# A Helical Minibinder on the Strands and Loops of a Thioesterase

The target is a thioesterase from Pseudomonadota, a member of a broad group of enzymes that cleave thioester bonds; the sequence shown may be one domain of a larger protein.

Target sequence: MKTKPHHINDYPHITDIQTRWNDNDQYGHINNAVYYMYFDTLVNDFLIENDLLPLEGDDGDLSIGLVVDTGCQYFASLAYPETIRAGLRVGHMGTSSVRYELALFTQTGDTACAQGHFVHVYVDKQTRTPKPVSTKMRTVLSKITVKR

The binder is a 93-residue helical minibinder.

Starting binder sequence: LVEEIKKEIKNKDFKSLEELIRFLKKRLKDYVEDIPNQYKATLEALKEVALSEEEYEHLKRKFEEMLKQEYKETTAFLKANIKYYEALLKAQN

Structure prediction before any mutation:
Amino acid sequence: MKTKPHHINDYPHITDIQTRWNDNDQYGHINNAVYYMYFDTLVNDFLIENDLLPLEGDDGDLSIGLVVDTGCQYFASLAYPETIRAGLRVGHMGTSSVRYELALFTQTGDTACAQGHFVHVYVDKQTRTPKPVSTKMRTVLSKITVKR
Amino acid sequence: LVEEIKKEIKNKDFKSLEELIRFLKKRLKDYVEDIPNQYKATLEALKEVALSEEEYEHLKRKFEEMLKQEYKETTAFLKANIKYYEALLKAQN
């Protein structure tokens, strides 16, 4: 999927990521694999901040998020020692599934240097059958869901 | 899934090897029999978040590969453990 770079105002949740010396590859730019680690951390930190990990259904039974798909588009380089602004939103939410959308911006820039997605299906930990997102989780995610 | 089954085994207070073997055989049977339901339900969940029919087909293919790998790992684990404990039980008799 190819889209134009998003604007920072397209993302209701913004946080800073301090880059590290080892994030750069031998060419002086952040390695593409590191971008996925930033994205994964961003999603999980958001869930932790909102008391959603460990994931529990409304019945109290534990669930997990299966990562079915990930992807990223790159528009401009990022590098240590920059502080990155990272955006998180929910692009679409189903009964048991969520499409997270993410983007990385320079400290002062308004257009994405990279943007990506994670598709999660939430399943019962034991049976691996899809399980509805809890009411608490749905309420929290609705606050960062793209409005159309 | 294998790690969750390991926890299930650890948390149960099996009183005999026969009880453990019976549990493993039932767990394998139940898992295998539920695959069509898992598959159908997950495809429904993916269709709800897909941006287009093209993306849905992509997500479906990704999930099918994940499911095949999980099935292979889980059935191999259960079958190997059943074989091991059956041998151990035979050695006791």
């Amino acid at each position: 999927m190819k889209t134009k770079p998003h604007h920072i105002n397209d993302y209701p949740h913004i946080t800073d990521i301090q880059t590290r010396w080892n994030d750069n590859d031998q060419y002086g730019h952040i390695n593409n694999a590191v971008y996925y680690m930033y994205f994964d951390t961003l999603v999980n930190d958001f869930l932790i901040e909102n008391d959603l990990l460990p994931l529990e259904g409304d019945d109290g039974d534990l669930s997990i998020g299966l990562v079915v798909d990930t992807g990223c588009q790159y528009f401009a380089s990022l590098a240590y020692p920059e502080t990155i602004r990272a955006g998180l939103r929910v692009g679409h939410m189903g009964t048991s599934s969520v499409r997270y959308e993410l983007a990385l911006f320079t400290q002062t820039g308004d257009t994405a240097c990279a943007q990506g997605h994670f598709v999660h299906v939430y399943v019962d930990k034991q049976t691996r059958t899809p399980k509805p997102v809890s009411t608490k989780m749905r309420t929290v995610l609705s606050k960062i869901t793209v409005k159309r | 899934l294998v790690e969750e089954i390991k926890k299930e085994i650890k948390n149960k207070d099996f009183k005999s090897l026969e009880e453990l073997i019976r549990f493993l055989k039932k767990r394998l049977k139940d898992y295998v029999e539920d695959i069509p339901n898992q598959y159908k339900a997950t495809l429904e969940a993916l269709k709800e978040v897909a941006l287009s029919e093209e993306e849905y087909e992509h997500l479906k293919r990704k999930f099918e590969e994940m499911l095949k790998q999980e099935y292979k790992e889980t059935t191999a684990f259960l079958k190997a453990n059943i074989k091991y404990y059956e041998a151990l039980l035979k050695a006791q008799n």

Every structure here is computed, and the effect of each sequence change is inferred from how a prediction model judges the interface, not from a measurement.

The site on the target combines strands and loops. The strands offer a greasy patch (Val68, Val119, Val121) beside charged Asp69 and Arg99. Around them lie the loop from Gly94 to Ser96 and a second, more polar loop from Lys125 to Pro130, which includes Arg128.

In the starting model, the binder's helix 2 does much of the work. Its Leu46 rests on Val68 and Val121, Val49 covers His92, Met93, Ser97 and Val98, and Ala45 lies against Val121 while its backbone hydrogen-bonds to Ser97. Glu48 reaches the Gly94 loop. Helix 3 adds Glu55, paired with Arg99, and Glu70, paired with Arg128. This design is the first lead.

## 1. Glu8Asp

The Glu8Asp variant's affinity for the target, compared with that of the current lead, is seemingly about the same, so the lead stands. Glu8, on helix 1, only grazes the target's Gln126, and the shorter Asp8 has no steady contact. The replacement keeps the negative charge and gives up very little, which probably explains the small effect. A few neighboring contacts also disappear, including the one from Glu4 to Gln126.

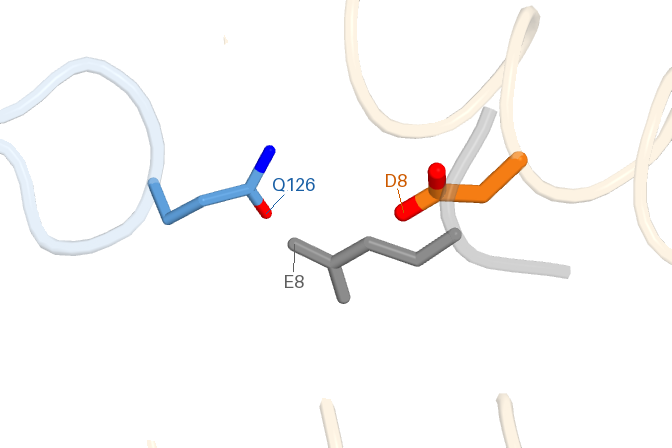
Glu8Asp near the target's Gln126, with the old side chain in gray, the new one in orange and target residues in blue. These views use one predicted model apiece and draw its polar contacts as dashes; the description keeps to bonds found in a majority of the models.

## 2. Leu1Phe

With Leu1Phe, the binder likely ranks alongside the current lead, which is kept. Residue 1 sits in the loop before helix 1 and lies against the target's Arg128. Phe1 does the same with an aromatic ring. Either nonpolar side chain apparently suits this spot at the edge of the site, even though Asp34 loses its hydrogen bond to Thr129 in the variant.

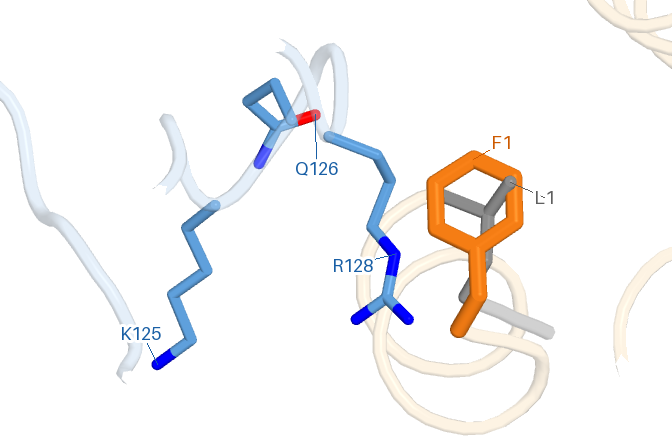
Leu1Phe beside the target's Lys125, Gln126 and Arg128.

## 3. Glu48Leu

The model says Glu48Leu greatly weakens the interface with the target, and the lead is unchanged. On helix 2, Glu48 lies against Gly94 and its side chain hydrogen-bonds to Thr95, including that residue's backbone. Leu48 cannot form such bonds, and its bulky, greasy side chain may be a poor match for this polar loop. The model finds no dependable placement for the variant, so its new contacts cannot be read.

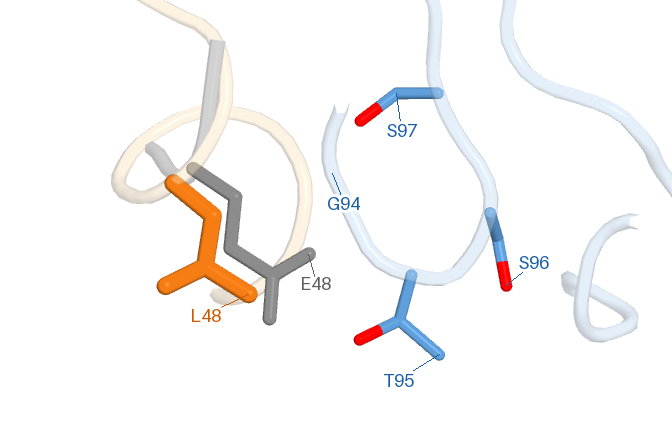
Glu48Leu near the target's Gly94, Thr95, Ser96 and Ser97, with the variant laid onto the earlier design's pose.

## 4. Glu48Lys + Glu70Arg

When Glu48Lys + Glu70Arg is modeled, the complex with the target is strongly destabilized, and the lead stays in place. Both replacements turn a negative side chain positive. Glu70, on helix 3, pairs with the target's Arg128 in the lead, a partnership that Arg70 cannot keep. The binder settles in a different pose, where Lys48 pairs with the target's Asp40 and Arg70 with Asp69. These new salt bridges evidently do not compensate in the prediction, though the two replacements cannot be judged separately.

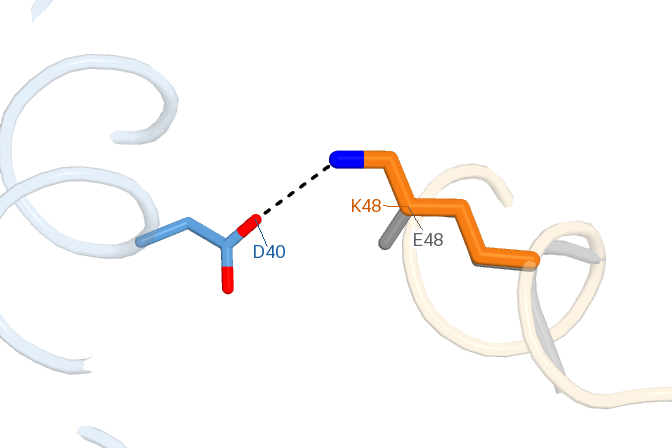
Glu48Lys near the target's Asp40, with the old binder laid onto the new pose.

## 5. Ala45His

Predicted binding affinity following Ala45His turns out far lower, so the lead is retained. Ala45 sits in the middle of helix 2, against the target's Val121, with its backbone hydrogen-bonded to Ser97. His45 is much larger and more polar, and there is probably too little room for it at this close contact. No reliable pose emerges.

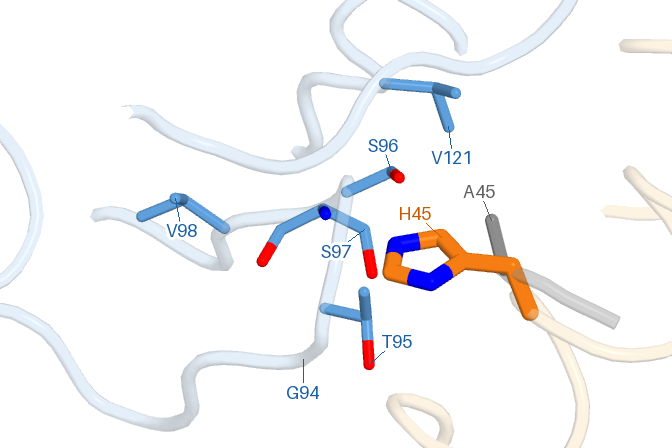
Ala45His near the target's Gly94, Thr95, Ser96, Ser97, Val98 and Val121, with the variant laid onto the earlier design's pose.

## 6. Leu46Glu

The Leu46Glu variant's affinity, compared with that of the current lead, is seemingly far lower, and the lead does not change. Leu46 fills the space over the target's Val68 and Val121. Glu46 would bring a negative charge to this greasy patch, where nothing nonpolar can repay the cost of burying it. That is a likely reason why the model cannot place the variant with confidence.

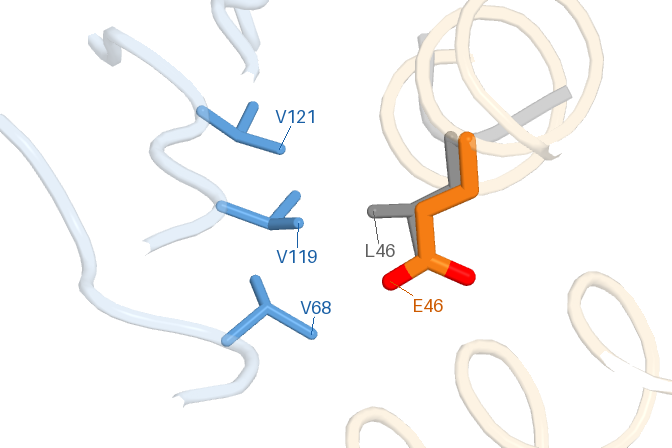
Leu46Glu over the target's Val68, Val119 and Val121, with the variant laid onto the earlier design's pose.

## 7. Met66Phe + Glu70Met

With Met66Phe + Glu70Met, the binder likely ranks below the current lead, which remains. Both residues are on helix 3. Met66 lies on the target's Val68, whereas Phe66 shifts to Leu66 of the target. Glu70 forms a salt bridge with Arg128; Met70 still touches that residue but has no charge to pair with it. Losing this pairing may contribute, but the shift at residue 66 could matter as well.

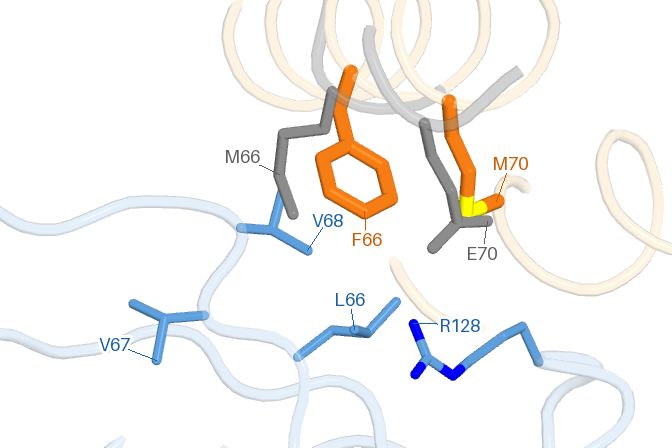
Met66Phe and Glu70Met near the target's Leu66, Val67, Val68 and Arg128.

## 8. Leu1Met + Gln38Ile

The model says Leu1Met + Gln38Ile strengthens the interface with the target, and this variant becomes the current lead. Met1 keeps the contact with the target's Arg128. On helix 2, Gln38 hydrogen-bonds to the backbone of Thr127 and rests on Arg128, while Ile38 only grazes Thr127, Arg128 and Thr129. On paper that is a loss, so the contacts do not explain the gain, nor can it be assigned to either replacement.

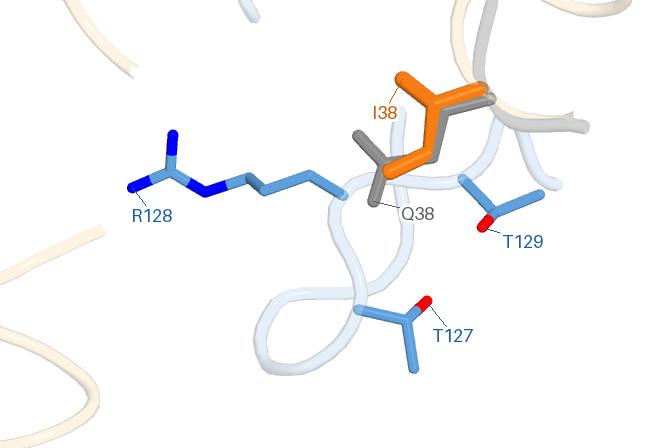
Gln38Ile near the target's Thr127, Arg128 and Thr129.

## 9. Ile38Gln + Leu46Gly

When Ile38Gln + Leu46Gly is modeled, the complex with the target is strongly destabilized, and the lead is kept. The first replacement restores the starting residue at 38. The second strips away the side chain that covers the target's Val68 and Val121, and glycine also tends to loosen a helix. Leu46Gly is the likelier culprit, since Gln38 sat in a confidently modeled starting design, but the pair was not separated.

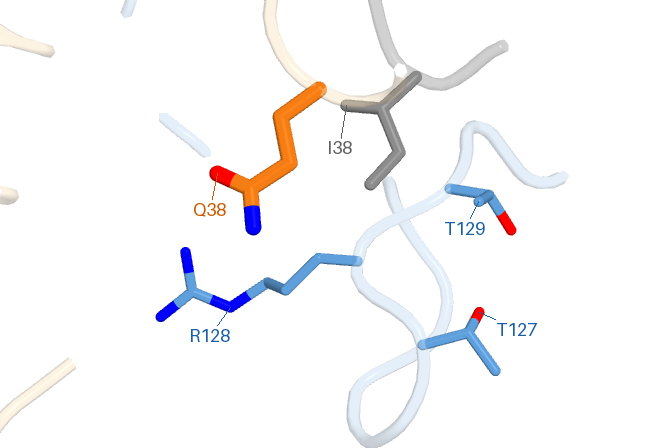
Ile38Gln near the target's Thr127, Arg128 and Thr129.

## 10. Glu48Ala

Predicted binding affinity following Glu48Ala turns out roughly unchanged, so the lead stands. In this lead, Glu48 touches Gly94, its side chain hydrogen-bonds to the backbone of Thr95, and its own backbone bonds to His92. Ala48 merely brushes His92, Gly94 and Ser97. The side chain's hydrogen bond therefore seems dispensable, and the trouble with Leu48 more likely came from its bulk than from the missing bond.

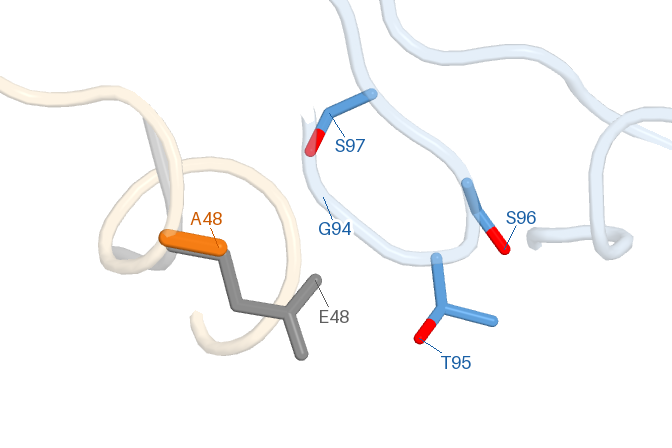
Glu48Ala near the target's Gly94, Thr95, Ser96 and Ser97.

## 11. Ala45Gly

The Ala45Gly variant's affinity for the target, compared with that of the current lead, is seemingly far lower, and the lead is unchanged. The replacement removes only a methyl group, but that group lies against the target's Val121. Glycine also makes a helix more flexible, which may disturb the backbone hydrogen bond to Ser97. The variant has no trustworthy pose to confirm either idea.

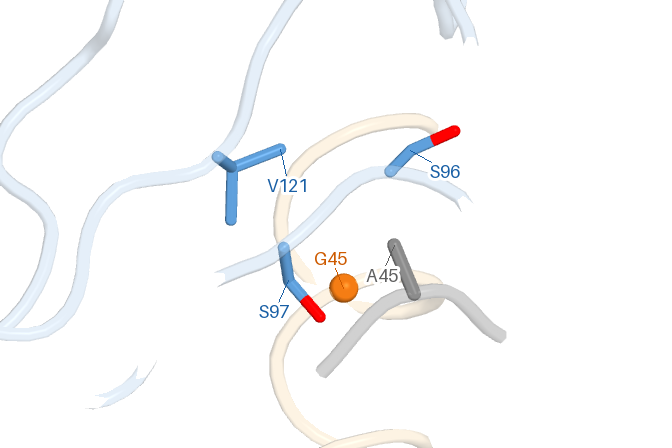
Ala45Gly near the target's Ser96, Ser97 and Val121.

## 12. Ala41Val + Glu48Arg

With Ala41Val + Glu48Arg, the binder likely ranks far below the current lead, which stays. Ala41, on helix 2, rests on the target's Pro130, and valine is bulkier there. Arg48 puts a long, positive side chain where Glu48 meets the Gly94 loop. Added bulk at either position could be to blame; the model offers no dependable pose that would tell them apart.

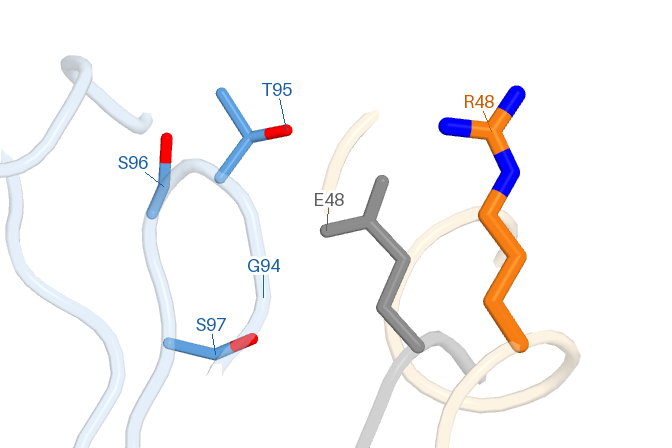
Glu48Arg near the target's Gly94, Thr95, Ser96 and Ser97, with the variant laid onto the earlier design's pose.

## 13. Ala41Gly

The model says Ala41Gly leaves the interface with the target more or less intact, and the lead is retained. Gly41 only skims the target's Pro130, where Ala41 made firmer contact. Elsewhere Ile38 now rests on Thr129 and Leu51 on His92, which may offset the small loss. The methyl group at 41 seems to contribute little.

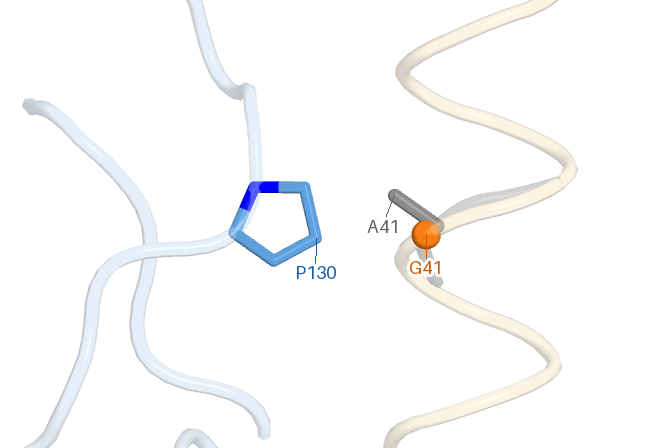
Ala41Gly near the target's Pro130.

## 14. Val49Ala

When Val49Ala is modeled, the complex with the target is destabilized, and the lead remains. Val49 covers His92, Met93, Ser97 and Val98 of the target; the smaller Ala49 just brushes His92 and Ser97. The lost nonpolar contact is a plausible cause. Nearby, Ala45 gives up its backbone hydrogen bond to Ser97 and Thr42 its contact with Val121, while a few new contacts, such as Leu51 on His92, do not make up the difference.

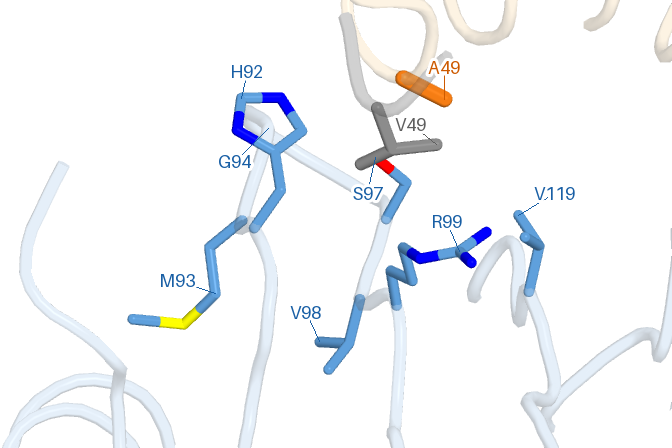
Val49Ala near the target's His92, Met93, Gly94, Ser97, Val98, Arg99 and Val119.

## 15. Glu55Asp

Predicted binding affinity following Glu55Asp turns out higher, and this variant becomes the current lead. Residue 55, on helix 3, pairs with the target's Arg99 before and after, since aspartate keeps the negative charge on a shorter side chain. In the new model, the backbone of Val49 also hydrogen-bonds to Arg99, and His58 lies against Asp69. These added contacts may account for the gain.

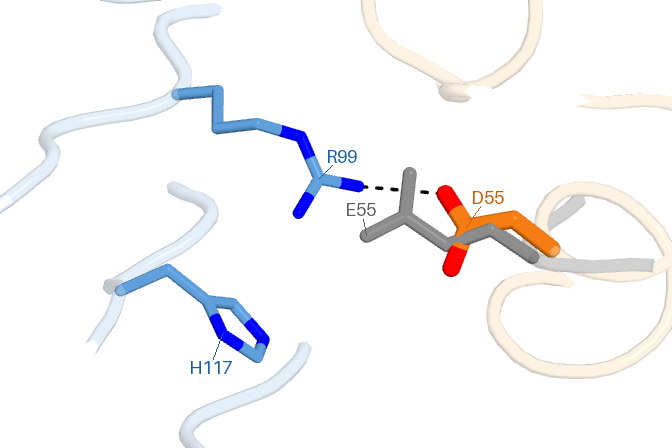
Glu55Asp near the target's Arg99 and His117.

## 16. Asn37Glu

The Asn37Glu variant's affinity, compared with that of the current lead, is seemingly about the same, so the lead stands. Asn37, on helix 2, has no steady contact with the target, and Glu37 only skims Thr129. Asp34 loses its hydrogen bond to that same threonine. Neither change appears to weigh much at this outer position.

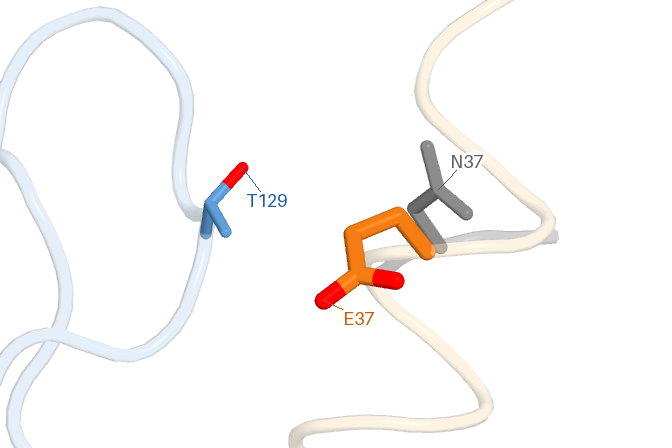
Asn37Glu near the target's Thr129.

## 17. Ala45Val + Leu51Lys

With Ala45Val + Leu51Lys, the binder likely ranks far below the current lead, which is kept. Val45 adds bulk where Ala45 meets the target's Val121. Leu51, in the loop after helix 2, rests on Arg99, and Lys51 would bring a second positive charge close to it. Either could do harm, and with no reliable pose the two cannot be weighed.

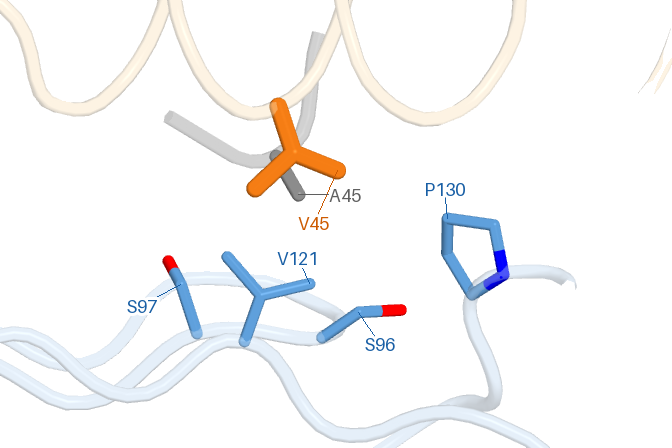
Ala45Val near the target's Ser96, Ser97, Val121 and Pro130.

## The final design

The best design overall is the lead from the Glu55Asp variant. It differs from the start by Leu1Met, Gln38Ile and Glu55Asp, and is predicted to be far better than the starting design, with a confidently modeled interface.

Final binder sequence: MVEEIKKEIKNKDFKSLEELIRFLKKRLKDYVEDIPNIYKATLEALKEVALSEEDYEHLKRKFEEMLKQEYKETTAFLKANIKYYEALLKAQN

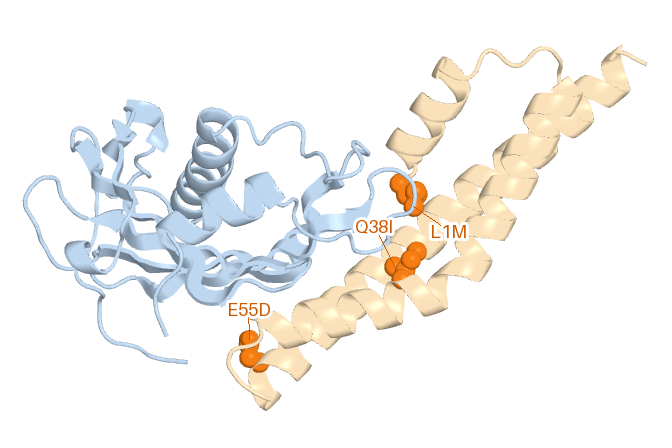
The whole final complex, with the target in pale blue, the binder in pale orange and the side chains that differ from the start as orange spheres.

## What this target wants from a binder

The predictions favor a helix laid snugly across the target's strands, with small and nonpolar side chains at its center. Position 45 carries the most consistent lesson: alanine is favored, while glycine and histidine are each far worse alone, and valine is far worse in a pair. Position 46 calls for a greasy side chain over Val68 and Val121. Glutamate fails there alone, and glycine fails alongside another replacement. At 49, valine is favored over the smaller alanine.

Facing the Gly94 loop, position 48 accepts glutamate or alanine, but leucine is strongly disfavored. Lysine and arginine also do badly, though only in pairs. Position 41 tolerates alanine or glycine; valine remains doubtful because it was tried only with Glu48Arg.

Charge matters around the greasy center. A short acid at 55 is favored opposite Arg99. An acid at 70 suits Arg128, although both attempts to replace it came with a second change. The edge is more forgiving: positions 1, 8 and 37 each accept a single replacement with little predicted effect. Isoleucine at 38 belongs to a better design, but its own share is unknown.

What to avoid, then, is bulk where the helix sits closest, charge over the valines, and glycine at the center of helix 2.